# Side-chain replacements in a minibinder against a cyanobacterial acyl carrier protein

An acidic, largely helical surface poses a mixed chemical problem: its carboxylates and hydroxyls give up water at a cost, while the nonpolar groups between them are available for burial. The site considered here, on an acyl carrier protein from Cyanophyceae, is such a surface. The binder is a 67-residue minibinder that meets it with two helices. All structures and effects on binding come from a prediction model, not from laboratory measurement.

Target sequence: MTIQQVSTISLPDNATTDAGKQPLTNAEVQAWLISYLSELLEIDQSEIDVNVPFERYGLDSSAAIGLTGDLENLLGYELEPTILYDYPTIEVLSEQLVAA

Starting design: NSSRRRKIRIRRRLREKWKEWRKKRKEFRRLVDSGEAGGEELIRILIDAEILRAELAPLMDLLMAVD

Predicted structure:
């Protein structure tokens, strides 16, 4: 049993600590994106700059589509397929996602 | 403007195909969670999803091309 999760600090709405249903914070979304790119590109997370466009990392359309689909799964809501082009860095994308 | 109208049509096609792909992914997840489908049916759904993804990439490339 994940008893440690019972002791975890409540998320922003405070009602969902044990439910795990949680609105993600900006930091959590950025951490997920950094980890995703680190694995996809096979580089250390320390090499990911949140202000560098996804295009600069060589993310092609097939990878962008896959990332966006996985991002929908993470967030639990639907995204436009062009969202990485509309918000082309981790920083602007994460701000858009949590503001929605 | 013909360039603007072409981009609108490509974006609409992209969104339509994107929704089909999402529907296949959701169907796959539902069948896995419920245990209703055998492995052959699940593999067929995955193949359909991969075909849709392969169609999405060129549509995205067309939309992002500089005119």
């Amino acid at each position: 049993m994940t008893i440690q999760q019972v002791s975890t600090i409540s998320l922003p709405d405070n009602a969902t600590t044990d439910a795990g249903k949680q609105p993600l914070t900006n930091a959590e979304v950025q951490a997920w994106l950094i980890s995703y790119l680190s694995e996809l590109l096979e580089i250390d997370q320390s090499e990911i700059d949140v202000n560098v466009p996804f295009e600069r990392y060589g993310l092609d359309s097939s990878a962008a589509i896959g990332l966006t689909g996985d991002l929908e799964n993470l967030l639990g809501y639907e995204l436009e397929p062009t969202i990485l082009y509309d918000y082309p860095t981790i920083e602007v994308l994460s701000e858009q996602l949590v503001a929605a | 403007n013909s360039s603007r109208r072409r981009k609108i049509r490509i974006r609409r096609r992209l969104r339509e195909k994107w929704k089909e792909w999402r529907k296949k992914r959701k169907e796959f997840r539902r069948l896995v969670d419920s245990g209703e489908a055998g492995g052959e049916e699940l593999i067929r759904i995955l193949i359909d999803a991969e075909i849709l993804r392969a169609e999405l990439a060129p549509l995205m490339d067309l939309l992002m091309a500089v005119d």

Each trial alters the best binder so far, called the working design. Replaced residues always belong to the binder.

## Trial 1: lysine in place of Arg22, proline in place of Leu63

Arg22, in the first helix, forms salt bridges with the target's Glu72 and Glu78 and a hydrogen bond to its Leu79 backbone. Leu63, in the second, grazes target Thr82. Next to the working design, this variant is predicted to bind worse. Lysine keeps only Glu72, and proline makes no lasting contact. Lost pairing or a proline-distorted helix could be responsible; the trial does not separate them.

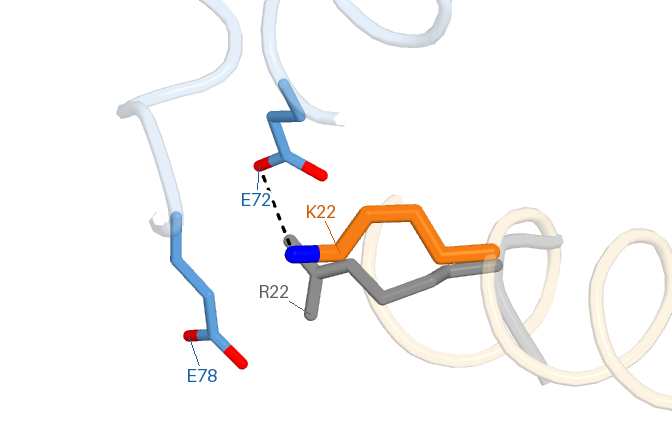
Lysine in place of Arg22 near target Glu72 and Glu78, with the old binder overlaid on the new pose; old side chains are gray, new ones orange and target residues blue. The close-ups each come from a single predicted structure, whose polar contacts are dashed; the text goes by what most predictions agree on, which may be fewer bonds.

## Trial 2: threonine in place of Arg53

Arg53, in the second helix, hydrogen-bonds to the backbone of target Ser62. For the threonine variant, we would expect weaker binding than the working design's. Threonine only brushes the target's Ser62 and Ile65, and is probably too short to supply the bond.

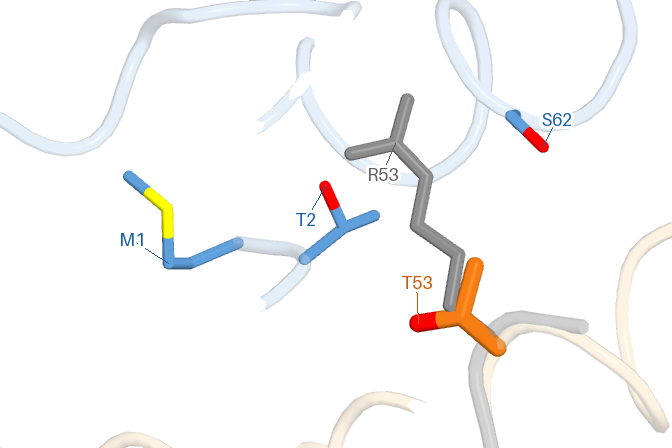
Threonine in place of Arg53, binders overlaid, with target Met1, Thr2 and Ser62.

## Trial 3: isoleucine in place of Leu56

Leu56, in the second helix, rests against target Ile65. Isoleucine is predicted to leave binding essentially unchanged. It covers the same residue, suggesting that either aliphatic shape suits this spot. The working design keeps leucine.

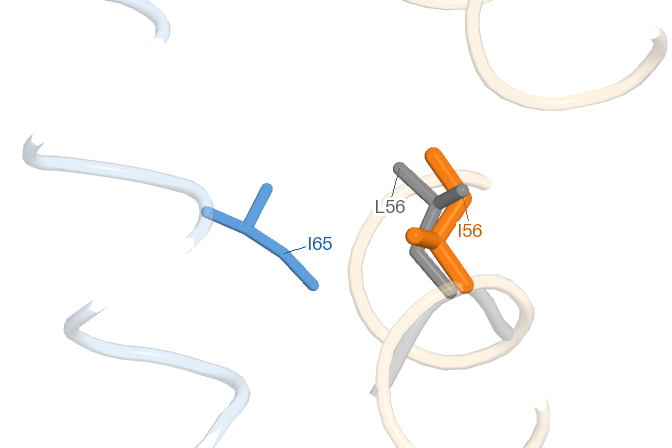
Isoleucine in place of Leu56, binders overlaid, beside target Ile65.

## Trial 4: glutamine in place of Met60

Met60, in the second helix, lies among the target's Ser61, Ile65, Pro81, Thr82 and Tyr85. Compared with the working design, the glutamine variant binds worse in the model. It gains a hydrogen bond to the Pro81 backbone but stops packing against Pro81 and Thr82. That bond probably does not repay burying an amide in largely nonpolar surroundings.

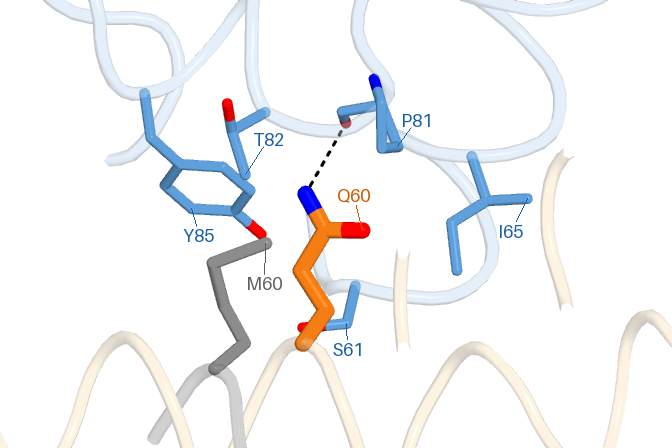
Glutamine in place of Met60, with target Ser61, Ile65, Pro81, Thr82 and Tyr85.

## Trial 5: serine in place of Arg25

Arg25, in the first helix, lies over target Gly69 and hydrogen-bonds to its backbone. With serine, binding is expected to fall below the working design's. Serine has no persistent contact, so reaching this part of the target appears to take a longer side chain.

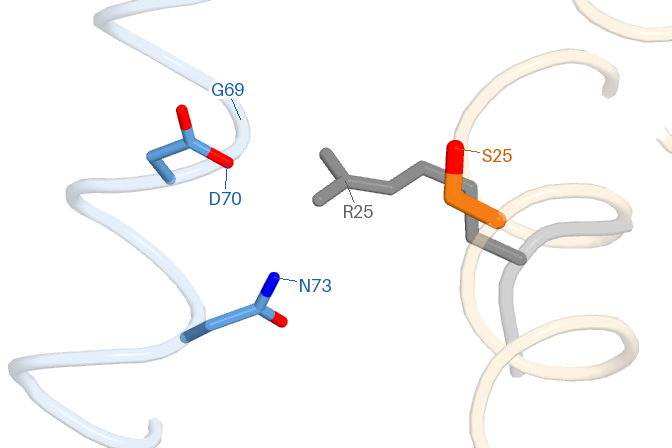
Serine in place of Arg25, with target Gly69, Asp70 and Asn73.

## Trial 6: isoleucine in place of Leu14, glutamine in place of Arg53

Leu14, in the first helix, touches target Pro81, while Arg53 bonds to the target's Ser62 backbone. Together, the replacements leave predicted binding about the same. Isoleucine reaches both Pro81 and Thr82. Glutamine keeps the backbone bond, adds one to the Ser62 side chain and meets Ile65, hinting that reach and hydrogen bonding matter more than charge here. Neither is carried forward.

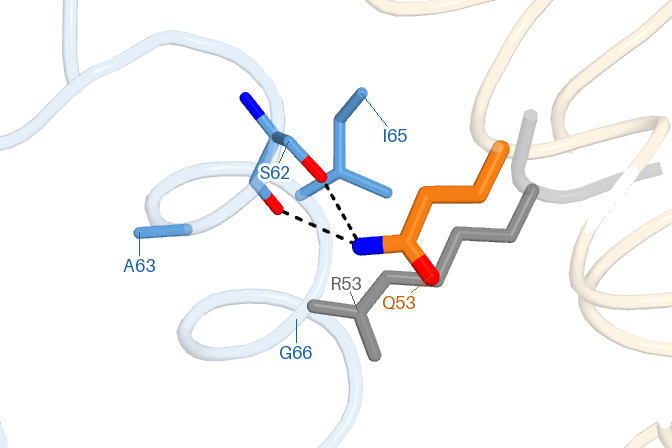
Glutamine in place of Arg53, with target Ser62, Ala63, Ile65 and Gly66.

## Trial 7: valine in place of Pro58

Pro58 sits in the second helix without any regular target contact. Next to the working design, the valine variant is predicted to bind better. Valine also stays off the target, and some contacts elsewhere lapse, so the contacts do not explain the gain. Restoring the backbone NH that proline lacks may steady the helix. Val58 enters the working design.

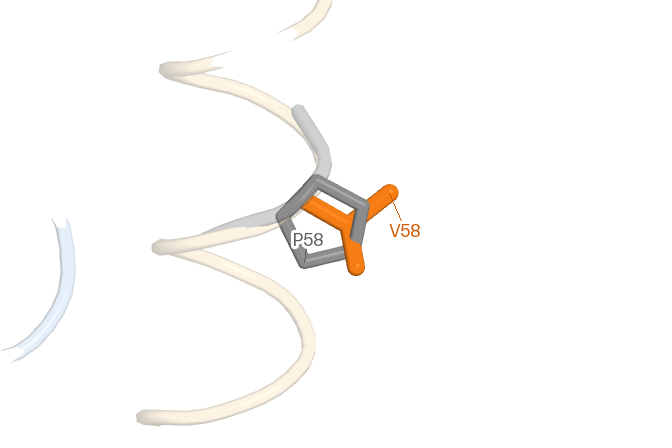
Valine in place of Pro58, binders overlaid, with no target residue near enough to draw.

## Trial 8: methionine in place of Leu14

Leu14 packs against Pro81 in a target loop. For the methionine variant, we would expect stronger binding than the working design's. Methionine extends to target Thr82, and binder Arg11 gains a salt bridge with target Asp86. Both features also appeared in trial 6 without net benefit, so the advantage may lie in how a flexible, unbranched chain fits the loop. Met14 is carried forward.

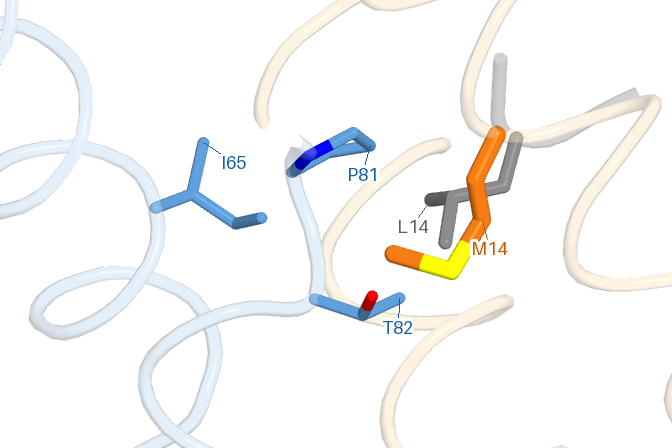
Methionine in place of Leu14, with target Ile65, Pro81 and Thr82.

## Trial 9: leucine in place of Arg53, asparagine in place of Ala57

Arg53 now bonds to both backbone and side chain of target Ser62, and Ala57, a helical turn away, sits against the target's Ser61 and Ser62. The pair is predicted to weaken binding greatly. Leucine loses those bonds and only skims Ile65, while asparagine bonds to the Ser62 backbone. Lost polar contacts, crowding at position 57 or both could account for the drop.

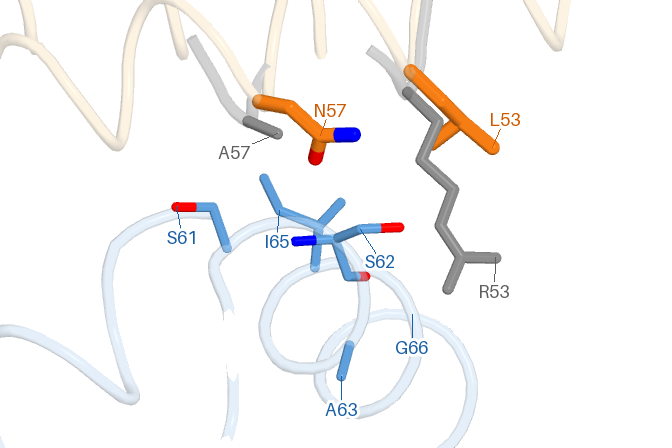
Leucine in place of Arg53 and asparagine in place of Ala57, with target Ser61, Ser62, Ala63, Ile65 and Gly66.

## Trial 10: glutamate in place of Arg11

Arg11, in the first helix, hydrogen-bonds to target Thr82 and pairs with target Asp86. Relative to the working design, the glutamate variant is modelled as binding worse. Both interactions vanish, and the new carboxylate is probably repelled by Asp86.

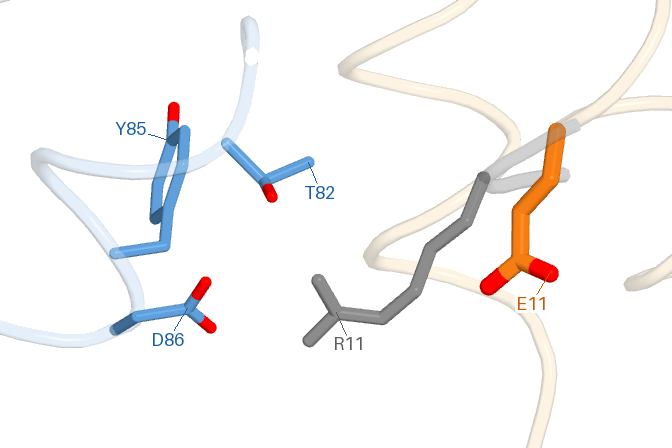
Glutamate in place of Arg11, with target Thr82, Tyr85 and Asp86.

## Trial 11: arginine in place of Leu63

Leu63 now lies against the target's Thr82 and Tyr85. With arginine, expected binding is weaker than the working design's. Arginine finds no stable partner, even with target Asp86 nearby. Giving up nonpolar packing for an unpaired charge is the likely cost.

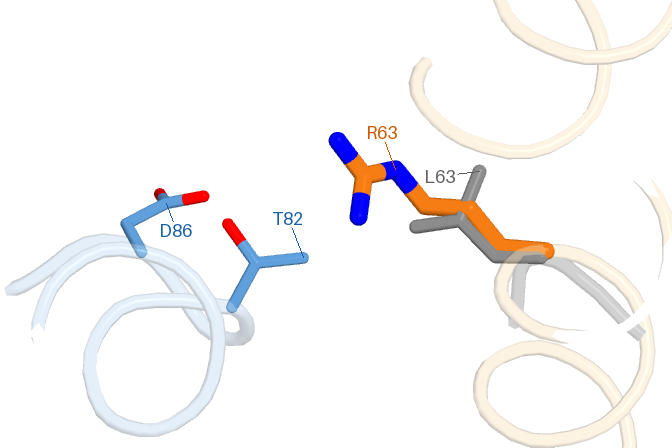
Arginine in place of Leu63, binders overlaid, with target Thr82 and Asp86.

## Trial 12: arginine in place of Trp18

Trp18, in the first helix, covers the target's Ile65, Thr68, Gly69, Glu72 and Pro81, and hydrogen-bonds to Glu72 and the Leu79 backbone. Arginine weakens predicted binding. It pairs with Glu72 and bonds to Thr68 and the Ile65 backbone, but retains packing only with Thr68 and Pro81. These polar gains apparently cannot substitute for a broad aromatic face.

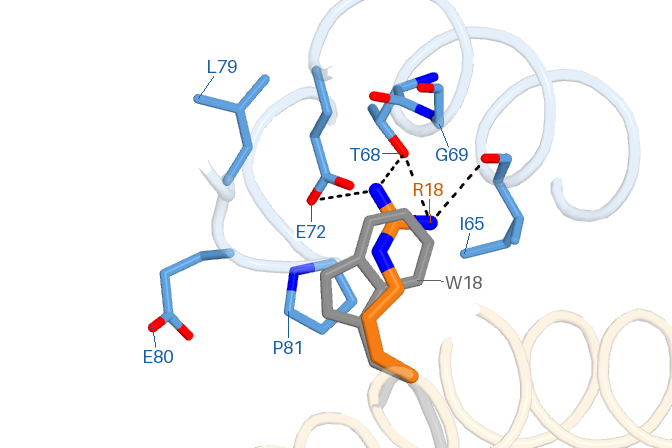
Arginine in place of Trp18, with target Ile65, Thr68, Gly69, Glu72 and Pro81.

## Trial 13: glutamine in place of Arg25, alanine in place of Leu56

Arg25 now pairs with target Asp70 besides contacting Gly69, and Leu56 covers target Ile65. Next to the working design, this variant is predicted to bind worse. Glutamine, like serine earlier, holds no contact, and alanine hardly reaches Ile65. The lost charge pair and the reduced nonpolar cover may each contribute.

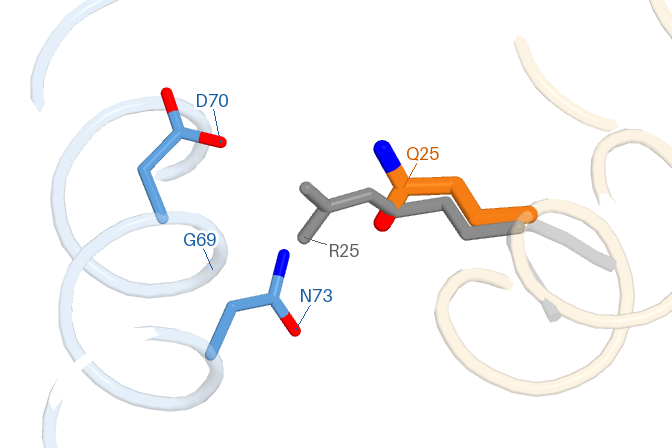
Glutamine in place of Arg25, with target Gly69, Asp70 and Asn73.

## Trial 14: tryptophan in place of Ala57

Ala57 presents its methyl group to the target's Ser61 and Ser62. For the tryptophan variant, we would expect far weaker binding than the working design's. The indole touches the same serines, so the contacts alone do not explain the loss. The space may admit only a small side chain, which would also fit trial 9.

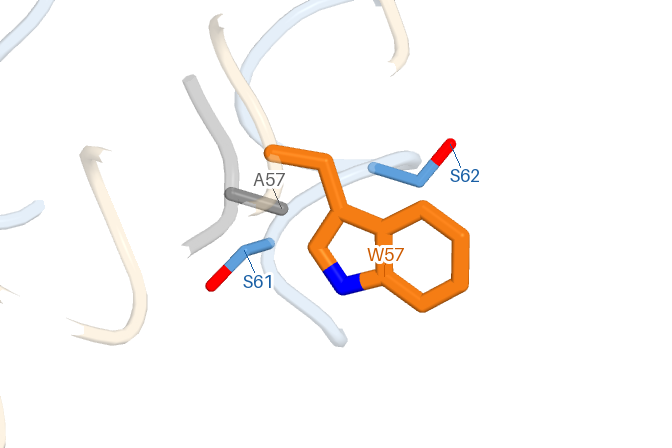
Tryptophan in place of Ala57, with target Ser61 and Ser62.

## Trial 15: phenylalanine in place of Trp18, lysine in place of Met64

Trp18 spans the target surface from Ile65 to Pro81, bonding to Glu72 and the Leu79 backbone. Met64, near the end of the second helix, touches target Tyr85. The pair is predicted to strengthen binding. Phenylalanine gives up the hydrogen bonds but still covers Ile65, Thr68, Glu72 and Pro81. Lysine keeps Tyr85 and adds a salt bridge to target Glu55 and a hydrogen bond to target Ser61. Retained aromatic packing with a new charge pair is a plausible explanation, though neither replacement can be credited alone. Both are carried forward.

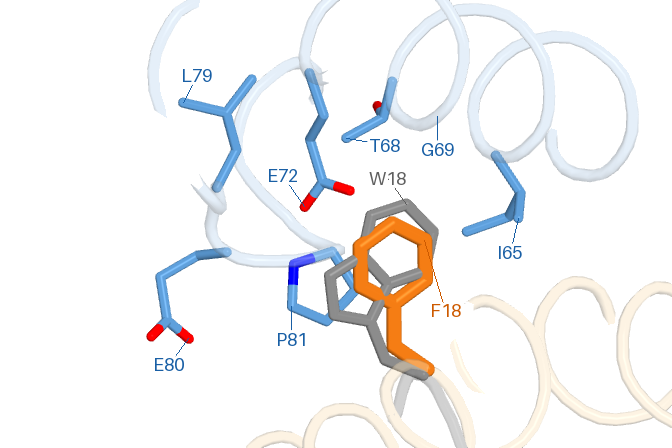
Phenylalanine in place of Trp18, with target Ile65, Thr68, Gly69, Glu72 and Pro81.

## Trial 16: proline in place of Arg11

Arg11 still engages the target's Thr82 and Asp86. Compared with the working design, the proline variant is computed to bind worse. Proline loses both partners, and new target contacts from binder Ile8 and Ile10 do not compensate. As with glutamate, losing arginine's interactions is a likely cause; proline may also bend the helix.

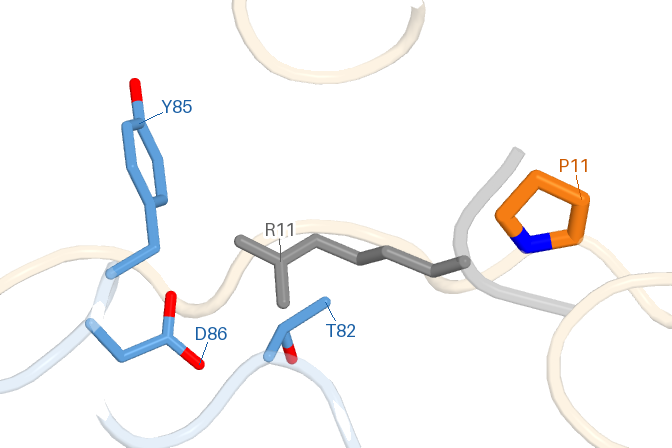
Proline in place of Arg11, with target Thr82, Tyr85 and Asp86.

## Trial 17: glutamine in place of Arg53, threonine in place of Asp61

Arg53 bonds to target Ser62 and leans on Ile65, while binder Asp61, in the second helix, bonds to target Ser61. For this variant, expected binding is on par with the working design's. Glutamine reproduces arginine's contacts, whereas threonine only grazes Ser61. The Asp61 bond may be dispensable, unless the effects cancel. Neither replacement is kept.

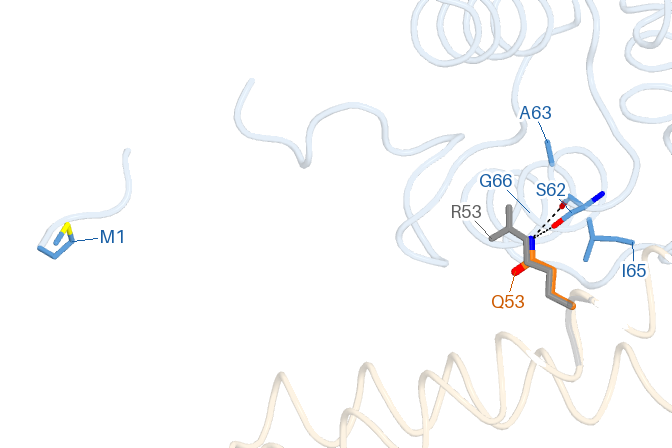
Glutamine in place of Arg53, with target Ser62, Ala63, Ile65 and Gly66.

## Trial 18: arginine in place of Leu56

Leu56 remains against target Ile65. Arginine is predicted to weaken binding sharply. It still touches Ile65, but binder Trp21 loses that residue and binder Phe18 loses target Glu72. A long, charged chain probably disrupts nonpolar packing that leucine and isoleucine both support.

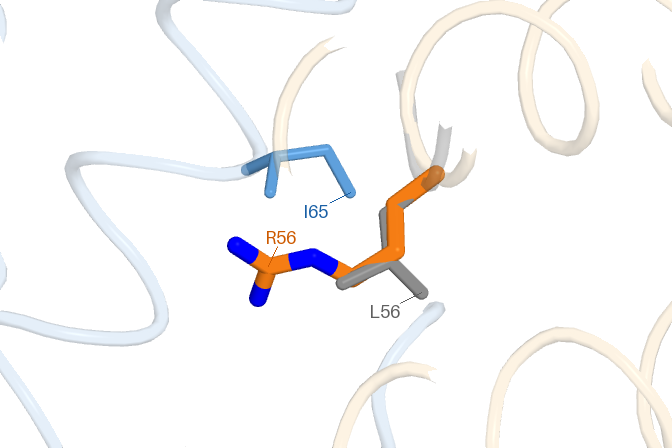
Arginine in place of Leu56, binders overlaid, beside target Ile65.

## The resulting design

The best design is that of trial 15, carrying Met14, Phe18, Val58 and Lys64. It is predicted to bind far better than the starting design, and its interface is modelled with confidence.

Final sequence: NSSRRRKIRIRRRMREKFKEWRKKRKEFRRLVDSGEAGGEELIRILIDAEILRAELAVLMDLLKAVD

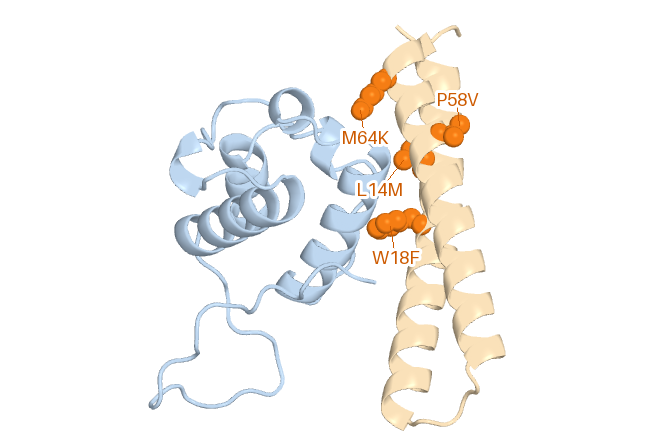
The whole final complex, with the target pale blue, the binder pale orange and side chains that differ from the start as orange spheres.

## What this target wants from a binder

The predictions favor nonpolar cover over the target's Ile65, Pro81, Thr82 and Tyr85. On the binder, this means methionine at 14 and 60, an aromatic ring at 18, leucine or isoleucine at 56 and leucine at 63. Trp21 also covers Ile65, although it was never varied.

Around that patch, they favor long, basic side chains that reach particular target carboxylates: Arg11 to Asp86, Arg25 to Asp70 and, on evidence from paired replacements only, Arg22 to Glu72 and Glu78 and Lys64 to Glu55. The unvaried Arg15 pairs with target Glu80. Beside target Ser62, they favor a long hydrogen-bond donor at binder position 53, either arginine or apparently glutamine, and a small residue at 57.

The predictions disfavor bulk at binder position 57, glutamine at 60, glutamate or proline at 11, and proline at 58, even though that position does not touch the target. Despite the target's acidity, arginine at 18, 56 or 63 lowers predicted binding: positive charge appears useful where it meets a carboxylate without displacing nonpolar packing.